Researcher: The target is a bacterial LPS biosynthesis protein, possibly one domain of it: MADYDIRPLQLRILKILLAVDKVCKEHGLRYYIMAGTMLGAVRHKGFIPWDDDLDIGMPRADYDLLMSHSKEWLPKPYEAVCAENDPNYPLPFAKIQDADTTLIERMHLKYLGGIYLDVFPLDGVPQSNLKQRIHFARYEFYKRVLYFIYRDPYKHGKGPGSWLPLLCRRLFTTAGVQRSIRNVMTTYDFDKSSLVCDYDDGMRGIMPKAELGAPTPVSFEGETVWGVQDYDAYLTRKYGDYMVIPKQSGQRQHNFHYLDLDKPYSSQESSNSIL

The starting design is a 94-residue minibinder: SFLSFLEGGDEEKFDDEDNSGIGSREETDEGEVFTLVLSTKTKKLTAVVKIDKDNNVSATVKRENKDDPDDSFTLTSDDNDPDEVMFIFFYGAD

A model of the two together, with the target as the first chain:
Amino acid sequence: MADYDIRPLQLRILKILLAVDKVCKEHGLRYYIMAGTMLGAVRHKGFIPWDDDLDIGMPRADYDLLMSHSKEWLPKPYEAVCAENDPNYPLPFAKIQDADTTLIERMHLKYLGGIYLDVFPLDGVPQSNLKQRIHFARYEFYKRVLYFIYRDPYKHGKGPGSWLPLLCRRLFTTAGVQRSIRNVMTTYDFDKSSLVCDYDDGMRGIMPKAELGAPTPVSFEGETVWGVQDYDAYLTRKYGDYMVIPKQSGQRQHNFHYLDLDKPYSSQESSNSIL
Amino acid sequence: SFLSFLEGGDEEKFDDEDNSGIGSREETDEGEVFTLVLSTKTKKLTAVVKIDKDNNVSATVKRENKDDPDDSFTLTSDDNDPDEVMFIFFYGAD
């Protein structure tokens, strides 16, 4: 279990979601709470009690509009962290973070930021299983290159896990690979496709677009947000008998290394006290 | 798996019931040499990537099918696309 009180963290992440919800409604952008967030809405009417994250998906066109206008549209202290606004950002999806907070996920990671929710772009995929396999192989290749560019080569011995980062850094830049992975991910247009995905879920996350449906009002923590239209089909595919609450051994948390809901992460960059 | 060796390997080699691998990096007077040898019961991959001091990349990849020598091949390029080079390193033994 985490060393910090989960509930205050959940309520601050909810504020990020409500800000994003407002921006999306004002600008005509679609989004869907997804994964454990959608499950929490259905099973718990809010966060799953032990959950320390929140996930939304946005169709590619809406994702791109939000990310390109994020500095204009998101009210302070909320900001987008994504490849679209930082050429050295190593993920093919975005975070919306609260800049008035500090969060460090792992002790040995260099990234310093605030608490966040994840925003996953949703893209179309081809109907053919063969084309799907080829497409995901290309996605996974670039994702793995991004992983190695980010990995510290000097902390893992003398095998390939230690020198592949050196090779990848000589052959690629983060910005170049981000362009390549985006080209793969956007090959099939969301709006023209009958099958869609969040690539982070892998091929098992391919779903009928009709299952996702139009953004559908759901109750979450006493607020109305947008979720998956056929949530039962969606949750059954991801979790099976999803209304069964797992025993404590199956309850997963990040166990963040450092969390301060009251200190901006930028104030920590000028101090050696936590780094 | 070969990917586990590539991603988590703090040793230069592994060996299990059916599979083995050796991966090394060496600095030479001419630049850097990266060598990967992966073997299964039926297949063997040998990949050598050289990056000289001017950052020119050359690669030689040999994949042998032990059960069908005619299904074996060698790729050699002094102008290899970085994507192609790293794709071979990640998936070439499959």

How does it sit?

Modeller: All structures and outcomes here are computed, not measured in experiments. The binder's second helix lays Met86, Phe89 and Phe90 against a hydrophobic helical surface that includes target Phe141, Phe148, Trp163 and Leu167. Its sheet covers target Trp163 through Leu171, and Glu7 in its first helix forms a salt bridge with target Arg144. Residues numbered above 94 always belong to the target, and the others we discuss to the binder.

Researcher: The first trial changes Asp83 to Thr and Met86 to Lys in the second helix. Asp83 hydrogen-bonds to target Tyr142, while Met86 nestles among Phe141, Leu167, Cys168, Leu171 and Phe172. Does this strengthen or weaken the complex?

Modeller: It is predicted to weaken it greatly, leaving no reliable pose. Burying lysine's charge among hydrophobic residues is a likely cause, though the substitutions are not separated.

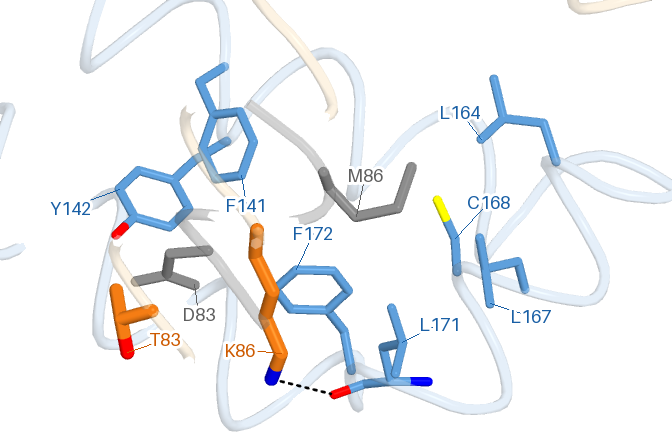
Met86 to Lys and Asp83 to Thr near Phe141, Tyr142 and Phe172, with old side chains gray, new ones orange and target residues blue. Throughout, dashed lines are the polar contacts of just the one model drawn; the text follows the consensus of the predictions, so the two can differ.

Researcher: Next are Asp52 to Glu, where the third strand grazes target Arg170, and Asp83 to Pro, beside Tyr142. Summarise the binding consequence.

Modeller: Reduced predicted binding, with no dependable placement. Proline cannot keep the side-chain hydrogen bond to Tyr142, which may contribute.

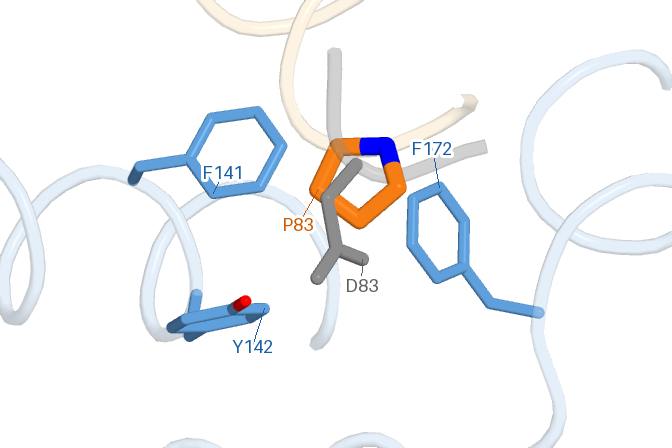
Asp83 to Pro near target Phe141, Tyr142 and Phe172.

Researcher: Met86 fills the hydrophobic patch, and Tyr91 on the same helix touches target Phe141 and hydrogen-bonds to Arg144. If we change Met86 to Thr and Tyr91 to Ile, does the binder hold on any differently?

Modeller: Yes, it is predicted to lose hold, and its position becomes uncertain. Both replacements are shorter and beta-branched, so they may reach less far and suit the helix less well.

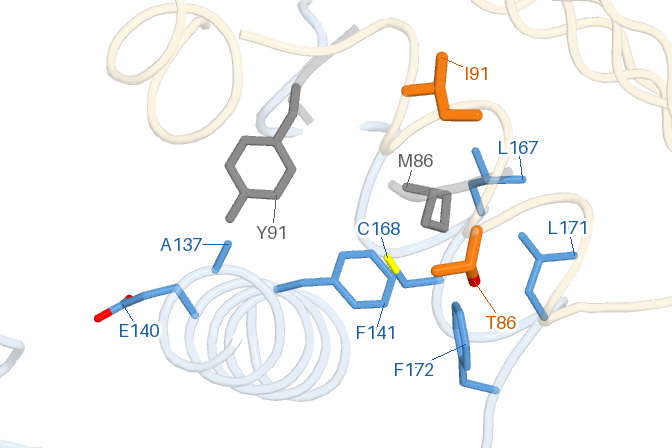
Met86 to Thr and Tyr91 to Ile, laid onto the earlier pose, near target Phe141, Leu167 and Phe172.

Researcher: Would you expect Asp52 to Glu, Asp83 to Trp and Met86 to Pro to destabilise the complex? The originals face target Arg170, Tyr142 and the hydrophobic patch, respectively.

Modeller: Yes, it is predicted to be destabilised, without a clear pose. Proline within the helix could distort it while also removing methionine's packing.

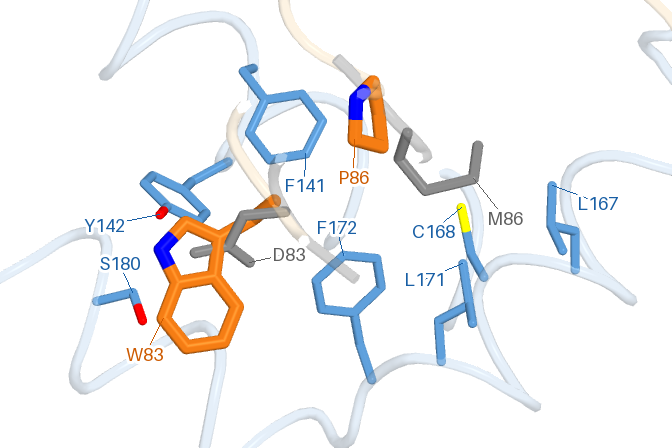
Asp83 to Trp and Met86 to Pro near target Phe141, Tyr142 and Leu171.

Researcher: Does Asp83 to Glu alone, lengthening the partner of target Tyr142, strengthen or weaken the complex?

Modeller: Neither, in the prediction. Glutamate keeps the hydrogen bond and also reaches Phe141 and Phe172, so a longer acid seems tolerated without benefit. The starting design remains the baseline.

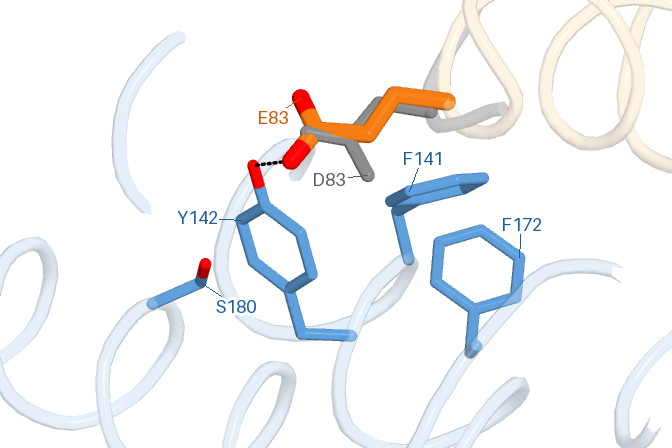
Asp83 to Glu near target Phe141, Tyr142 and Phe172.

Researcher: Take Phe5 to Asn, Gly23 to Leu and Phe90 to Leu. Phe5 in the first helix rests on target Pro160, Gly23 in the first strand skims Pro160 and Trp163, and Phe90 lies against Phe141, Arg144, Val145 and Phe148. What is the consequence?

Modeller: Greatly reduced predicted binding, with no trustworthy pose. Losing the aromatic rings could cost packing, and leucine at 23 could crowd the target.

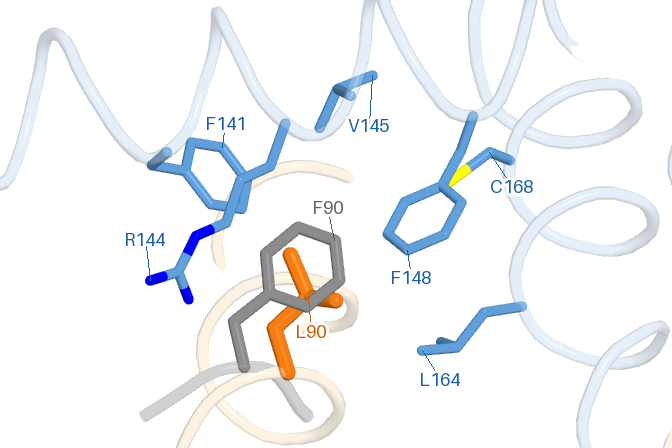
Phe90 to Leu among target Phe141, Arg144, Val145 and Phe148.

Researcher: Loop residue Glu12 touches target Lys158. In the sheet, Arg25 meets Trp163 and Leu166, and Phe34 meets Trp163 and Leu167. With Glu12 to Phe, Arg25 to Lys and Phe34 to Ile, does the hold change?

Modeller: Yes, the modelled hold is far weaker and the pose unresolved. Poorer cover of Trp163 is plausible, but no single substitution can be blamed.

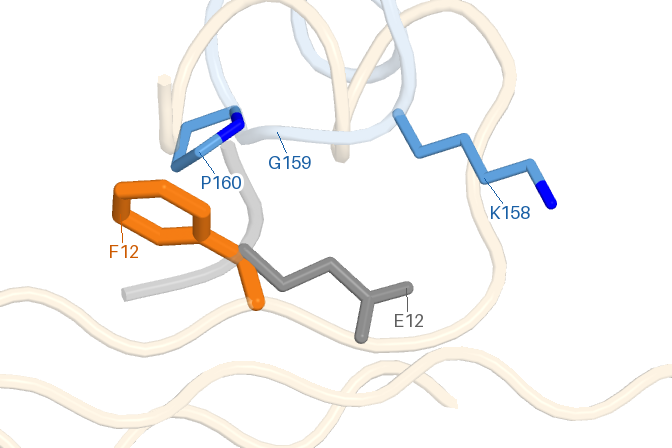
Glu12 to Phe, laid onto the earlier pose, near target Lys158, Gly159 and Pro160.

Researcher: Would you expect Ile22 to Ser, Gly23 to Ser and Asn55 to Gly to destabilise the complex? Ile22 has no lasting target contact, its neighbour Gly23 skims Pro160 and Trp163, and Asn55 in the fourth strand hydrogen-bonds to Arg170.

Modeller: No, it is predicted to be greatly stabilised, and this becomes the baseline. Ser23 rests against Pro160 and hydrogen-bonds to Trp163, while Ser22 and Gly55 make no steady contact. Binder Leu36 gains Trp163, although Glu32 loses its salt bridge to Arg170. The sheet may fit better around Trp163, but the credit belongs to the set.

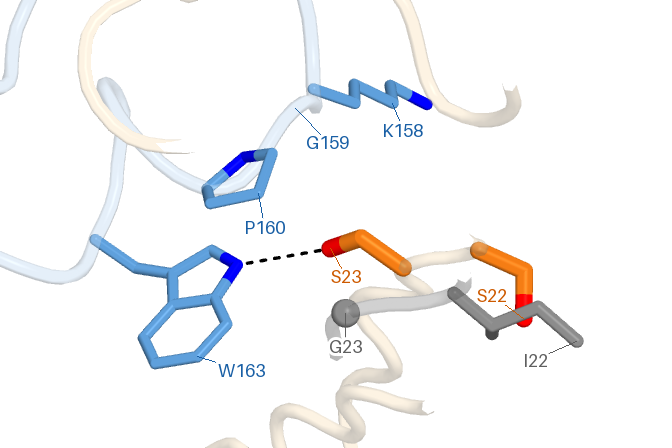
Gly23 to Ser and Ile22 to Ser, with target Lys158, Pro160 and Trp163.

Researcher: Glu7 now pairs with target Arg144 and contacts Tyr147, Phe148 and Arg151, while loop residue Asp10 brushes His156 through Lys158. Do Glu7 to Phe and Asp10 to Glu strengthen or weaken the complex?

Modeller: They weaken it sharply in the prediction. Phe7 still touches Arg144 and Phe148 but cannot form a salt bridge, and binder Leu3 loses Arg144. Glu10's backbone hydrogen bonds to Lys158 and Gly159 apparently do not compensate.

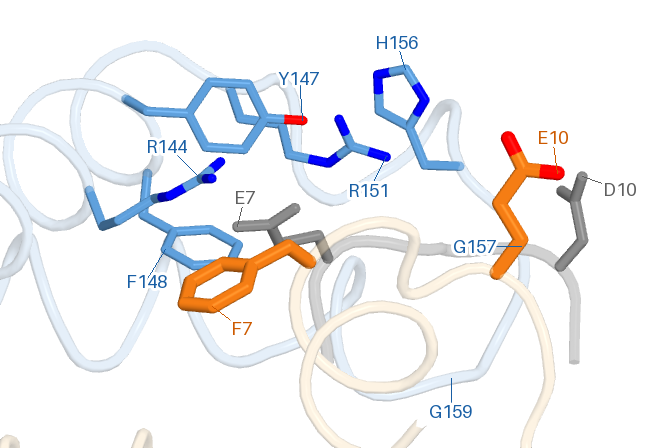
Glu7 to Phe and Asp10 to Glu near target Arg144, Phe148 and His156.

Researcher: Summarise the consequence of Arg25 to Lys alone. In this baseline, the first-strand arginine only grazes target Ser162.

Modeller: Enhanced predicted binding, so it is carried forward. Lys25 hydrogen-bonds to the backbone of His156 and lies against Lys158, probably securing that target loop. This suggests the earlier loss involving Lys25 came from its companion substitutions or the different baseline.

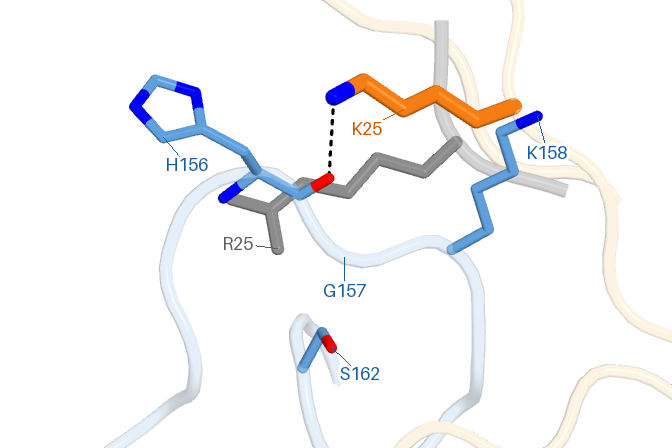
Arg25 to Lys near target His156, Lys158 and Ser162.

Researcher: Leu3 in the first helix touches target Arg144, and Asp10 now meets Gly157 and hydrogen-bonds to the backbone of Lys158 and Gly159. With Leu3 to Phe and Asp10 to Glu, does the binder hold differently?

Modeller: Not really; the predicted hold is about the same, and the baseline stays. Phe3 adds Phe148, Glu10 merely brushes His156, and Glu7 loses its salt bridge. Gains and losses may cancel, so that bridge alone probably does not explain the Phe7 result.

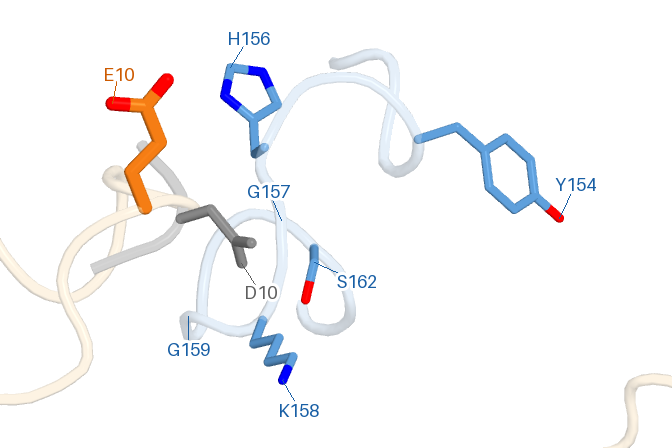
Asp10 to Glu near target His156, Gly157, Lys158 and Gly159.

Researcher: Would you expect Ser23 to Gly and Phe89 to Leu to destabilise the complex? Ser23 hydrogen-bonds to target Lys158 and Trp163 and touches Gly159 and Pro160, while Phe89 leans on Trp163 and Leu167.

Modeller: No, it is predicted to be stabilised, and both enter the baseline. Gly23 gives up those hydrogen bonds, Leu89 keeps Trp163, and the pose shifts. Binder Ser24 gains a backbone hydrogen bond to Trp163, Glu32 regains Arg170, and Phe34 regains Leu167. Smaller side chains may let the sheet settle differently, outweighing the lost contacts.

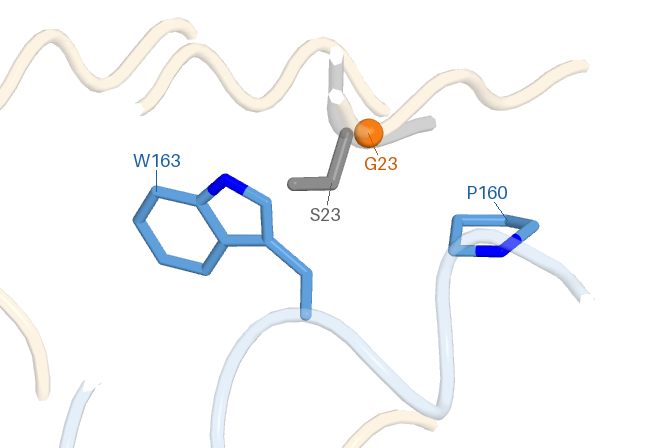
Ser23 to Gly near target Pro160 and Trp163, with the old binder laid onto the new pose.

Researcher: Do Gly8 to Gln, Gly23 to Ile and Asp83 to Lys strengthen or weaken it? Loop residue Gly8 makes a backbone hydrogen bond to target His156, Gly23 skims Pro160 and Trp163, and Asp83 meets Phe141 and Tyr142.

Modeller: They greatly weaken the modelled complex, and no pose is convincing. Bulk at 23 is again a suspect, as are reversing the charge at 83 and losing glycine's flexibility at 8.

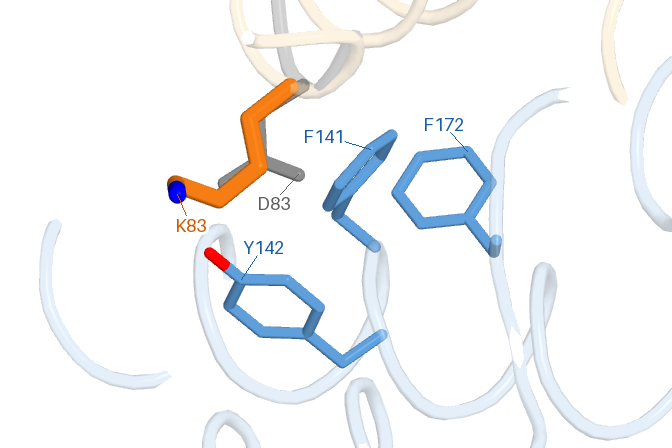
Asp83 to Lys near target Phe141, Tyr142 and Phe172.

Researcher: Ala47 in the third strand lightly touches target Trp163, and Val57 in the fourth rests on Leu171. Summarise the consequence of Ala47 to Phe with Val57 to Trp.

Modeller: Greatly reduced predicted binding. Phe47 only brushes Leu167, and Trp57 reaches nothing beyond Leu171. Binder Ser24 and Thr35 lose their backbone hydrogen bonds to Trp163, suggesting that the large rings disturb the sheet's fit.

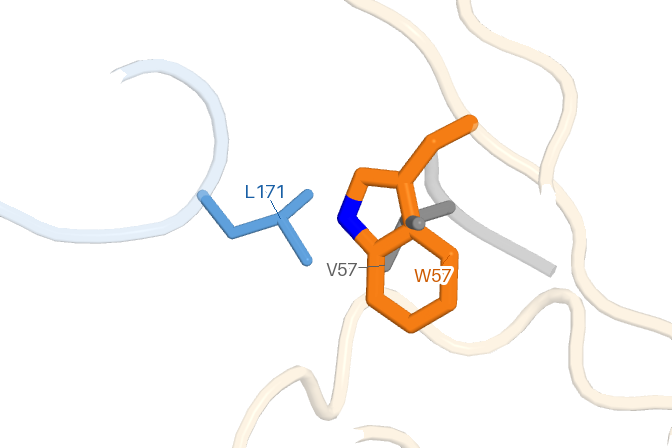
Val57 to Trp beside target Leu171.

Researcher: If we change Phe90 to Glu, where the ring lies against target Phe141, Arg144, Val145 and Phe148, does the hold differ?

Modeller: Yes, the binder is predicted to lose hold. Glu90 keeps Phe141 and forms a salt bridge with Arg144, but loses Val145 and Phe148. Hydrophobic coverage seems worth more here than a charge pair.

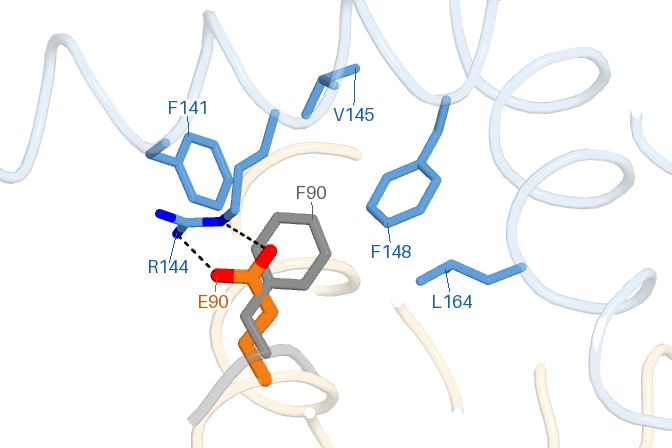
Phe90 to Glu among target Phe141, Arg144, Val145 and Phe148.

Researcher: Would you expect Gly8 to Pro and Glu32 to Asp to destabilise the complex? Gly8 bonds to target His156, and Glu32 in the second strand pairs with Arg170.

Modeller: Yes, destabilisation is predicted. The pose shifts, and Pro8 meets Tyr147, Phe148 and Arg151 instead of His156. Asp32 has no lasting contact, perhaps because it is too short to reach Arg170. Either change could be responsible.

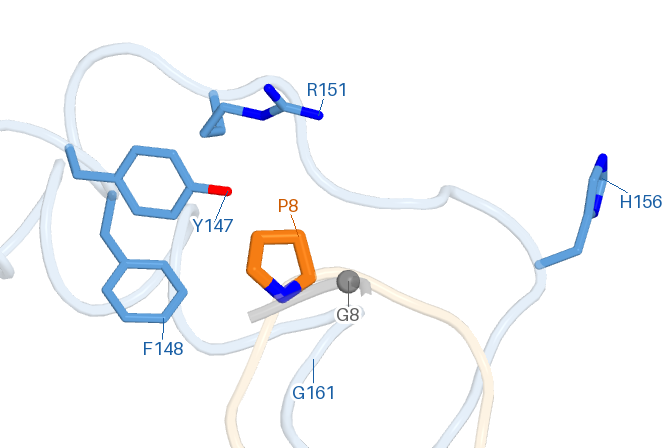
Gly8 to Pro near target Tyr147, Phe148, Arg151 and His156.

Researcher: Leu75 in the fifth strand makes no persistent target contact. Does Leu75 to Phe strengthen or weaken the complex?

Modeller: It weakens the predicted complex. Phe75 also stays off the target, and binder Ala47 gains contact with Trp163, so the contacts do not explain the loss.

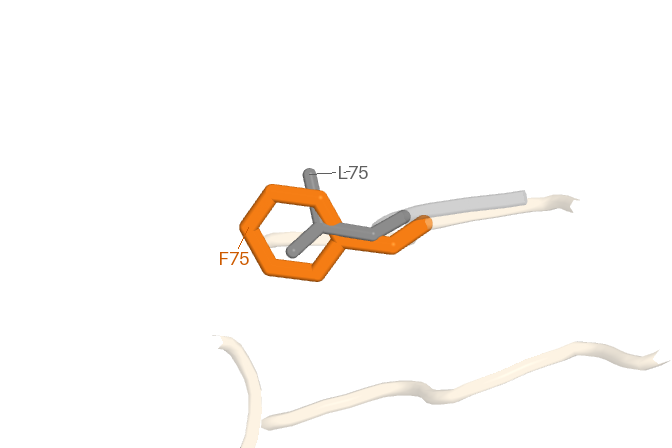
Leu75 to Phe, with no target residue close enough to be drawn.

Researcher: Which design ranks best overall?

Modeller: The one carrying Ile22 to Ser, Arg25 to Lys, Asn55 to Gly and Phe89 to Leu, with position 23 back at glycine. It is predicted to bind far better than the start, with a confidently modelled interface. Its sequence is: SFLSFLEGGDEEKFDDEDNSGSGSKEETDEGEVFTLVLSTKTKKLTAVVKIDKDGNVSATVKRENKDDPDDSFTLTSDDNDPDEVMFILFYGAD

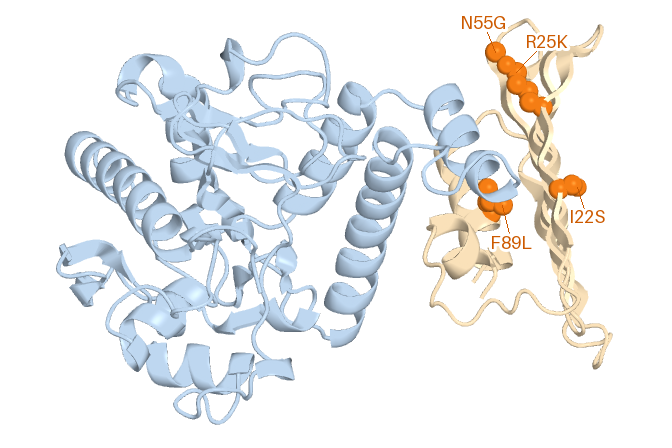
The whole final complex, with the target pale blue, the binder pale orange and side chains that differ from the start as orange spheres.

Researcher: What does this target want from a binder?

Modeller: The predictions favor close hydrophobic cover of its helices. That means a flexible nonpolar residue like Met86 against target Phe141, Cys168 and Phe172, and an aromatic like Phe90 over Val145 and Phe148. Binder Phe34, Leu36, Val49 and Leu89 surround target Trp163, supported by backbone hydrogen bonds from Ser24 and Thr35, while Ile51 and Val57 cover Leu171.

Around that core, they favor acids: Glu7 toward target Arg144, Glu32 toward Arg170, and Asp or Glu at 83 toward Tyr142. Lysine is preferred to arginine at 25 in the one direct comparison, although its loop contacts do not persist in the final pose.

They disfavor charge at 86 or 90, proline at 8, 83 or 86, and added bulk at 23, 47, 57 or 75. Of those warnings, only Glu90 and Phe75 rest on single substitutions; the others are inferred from combinations.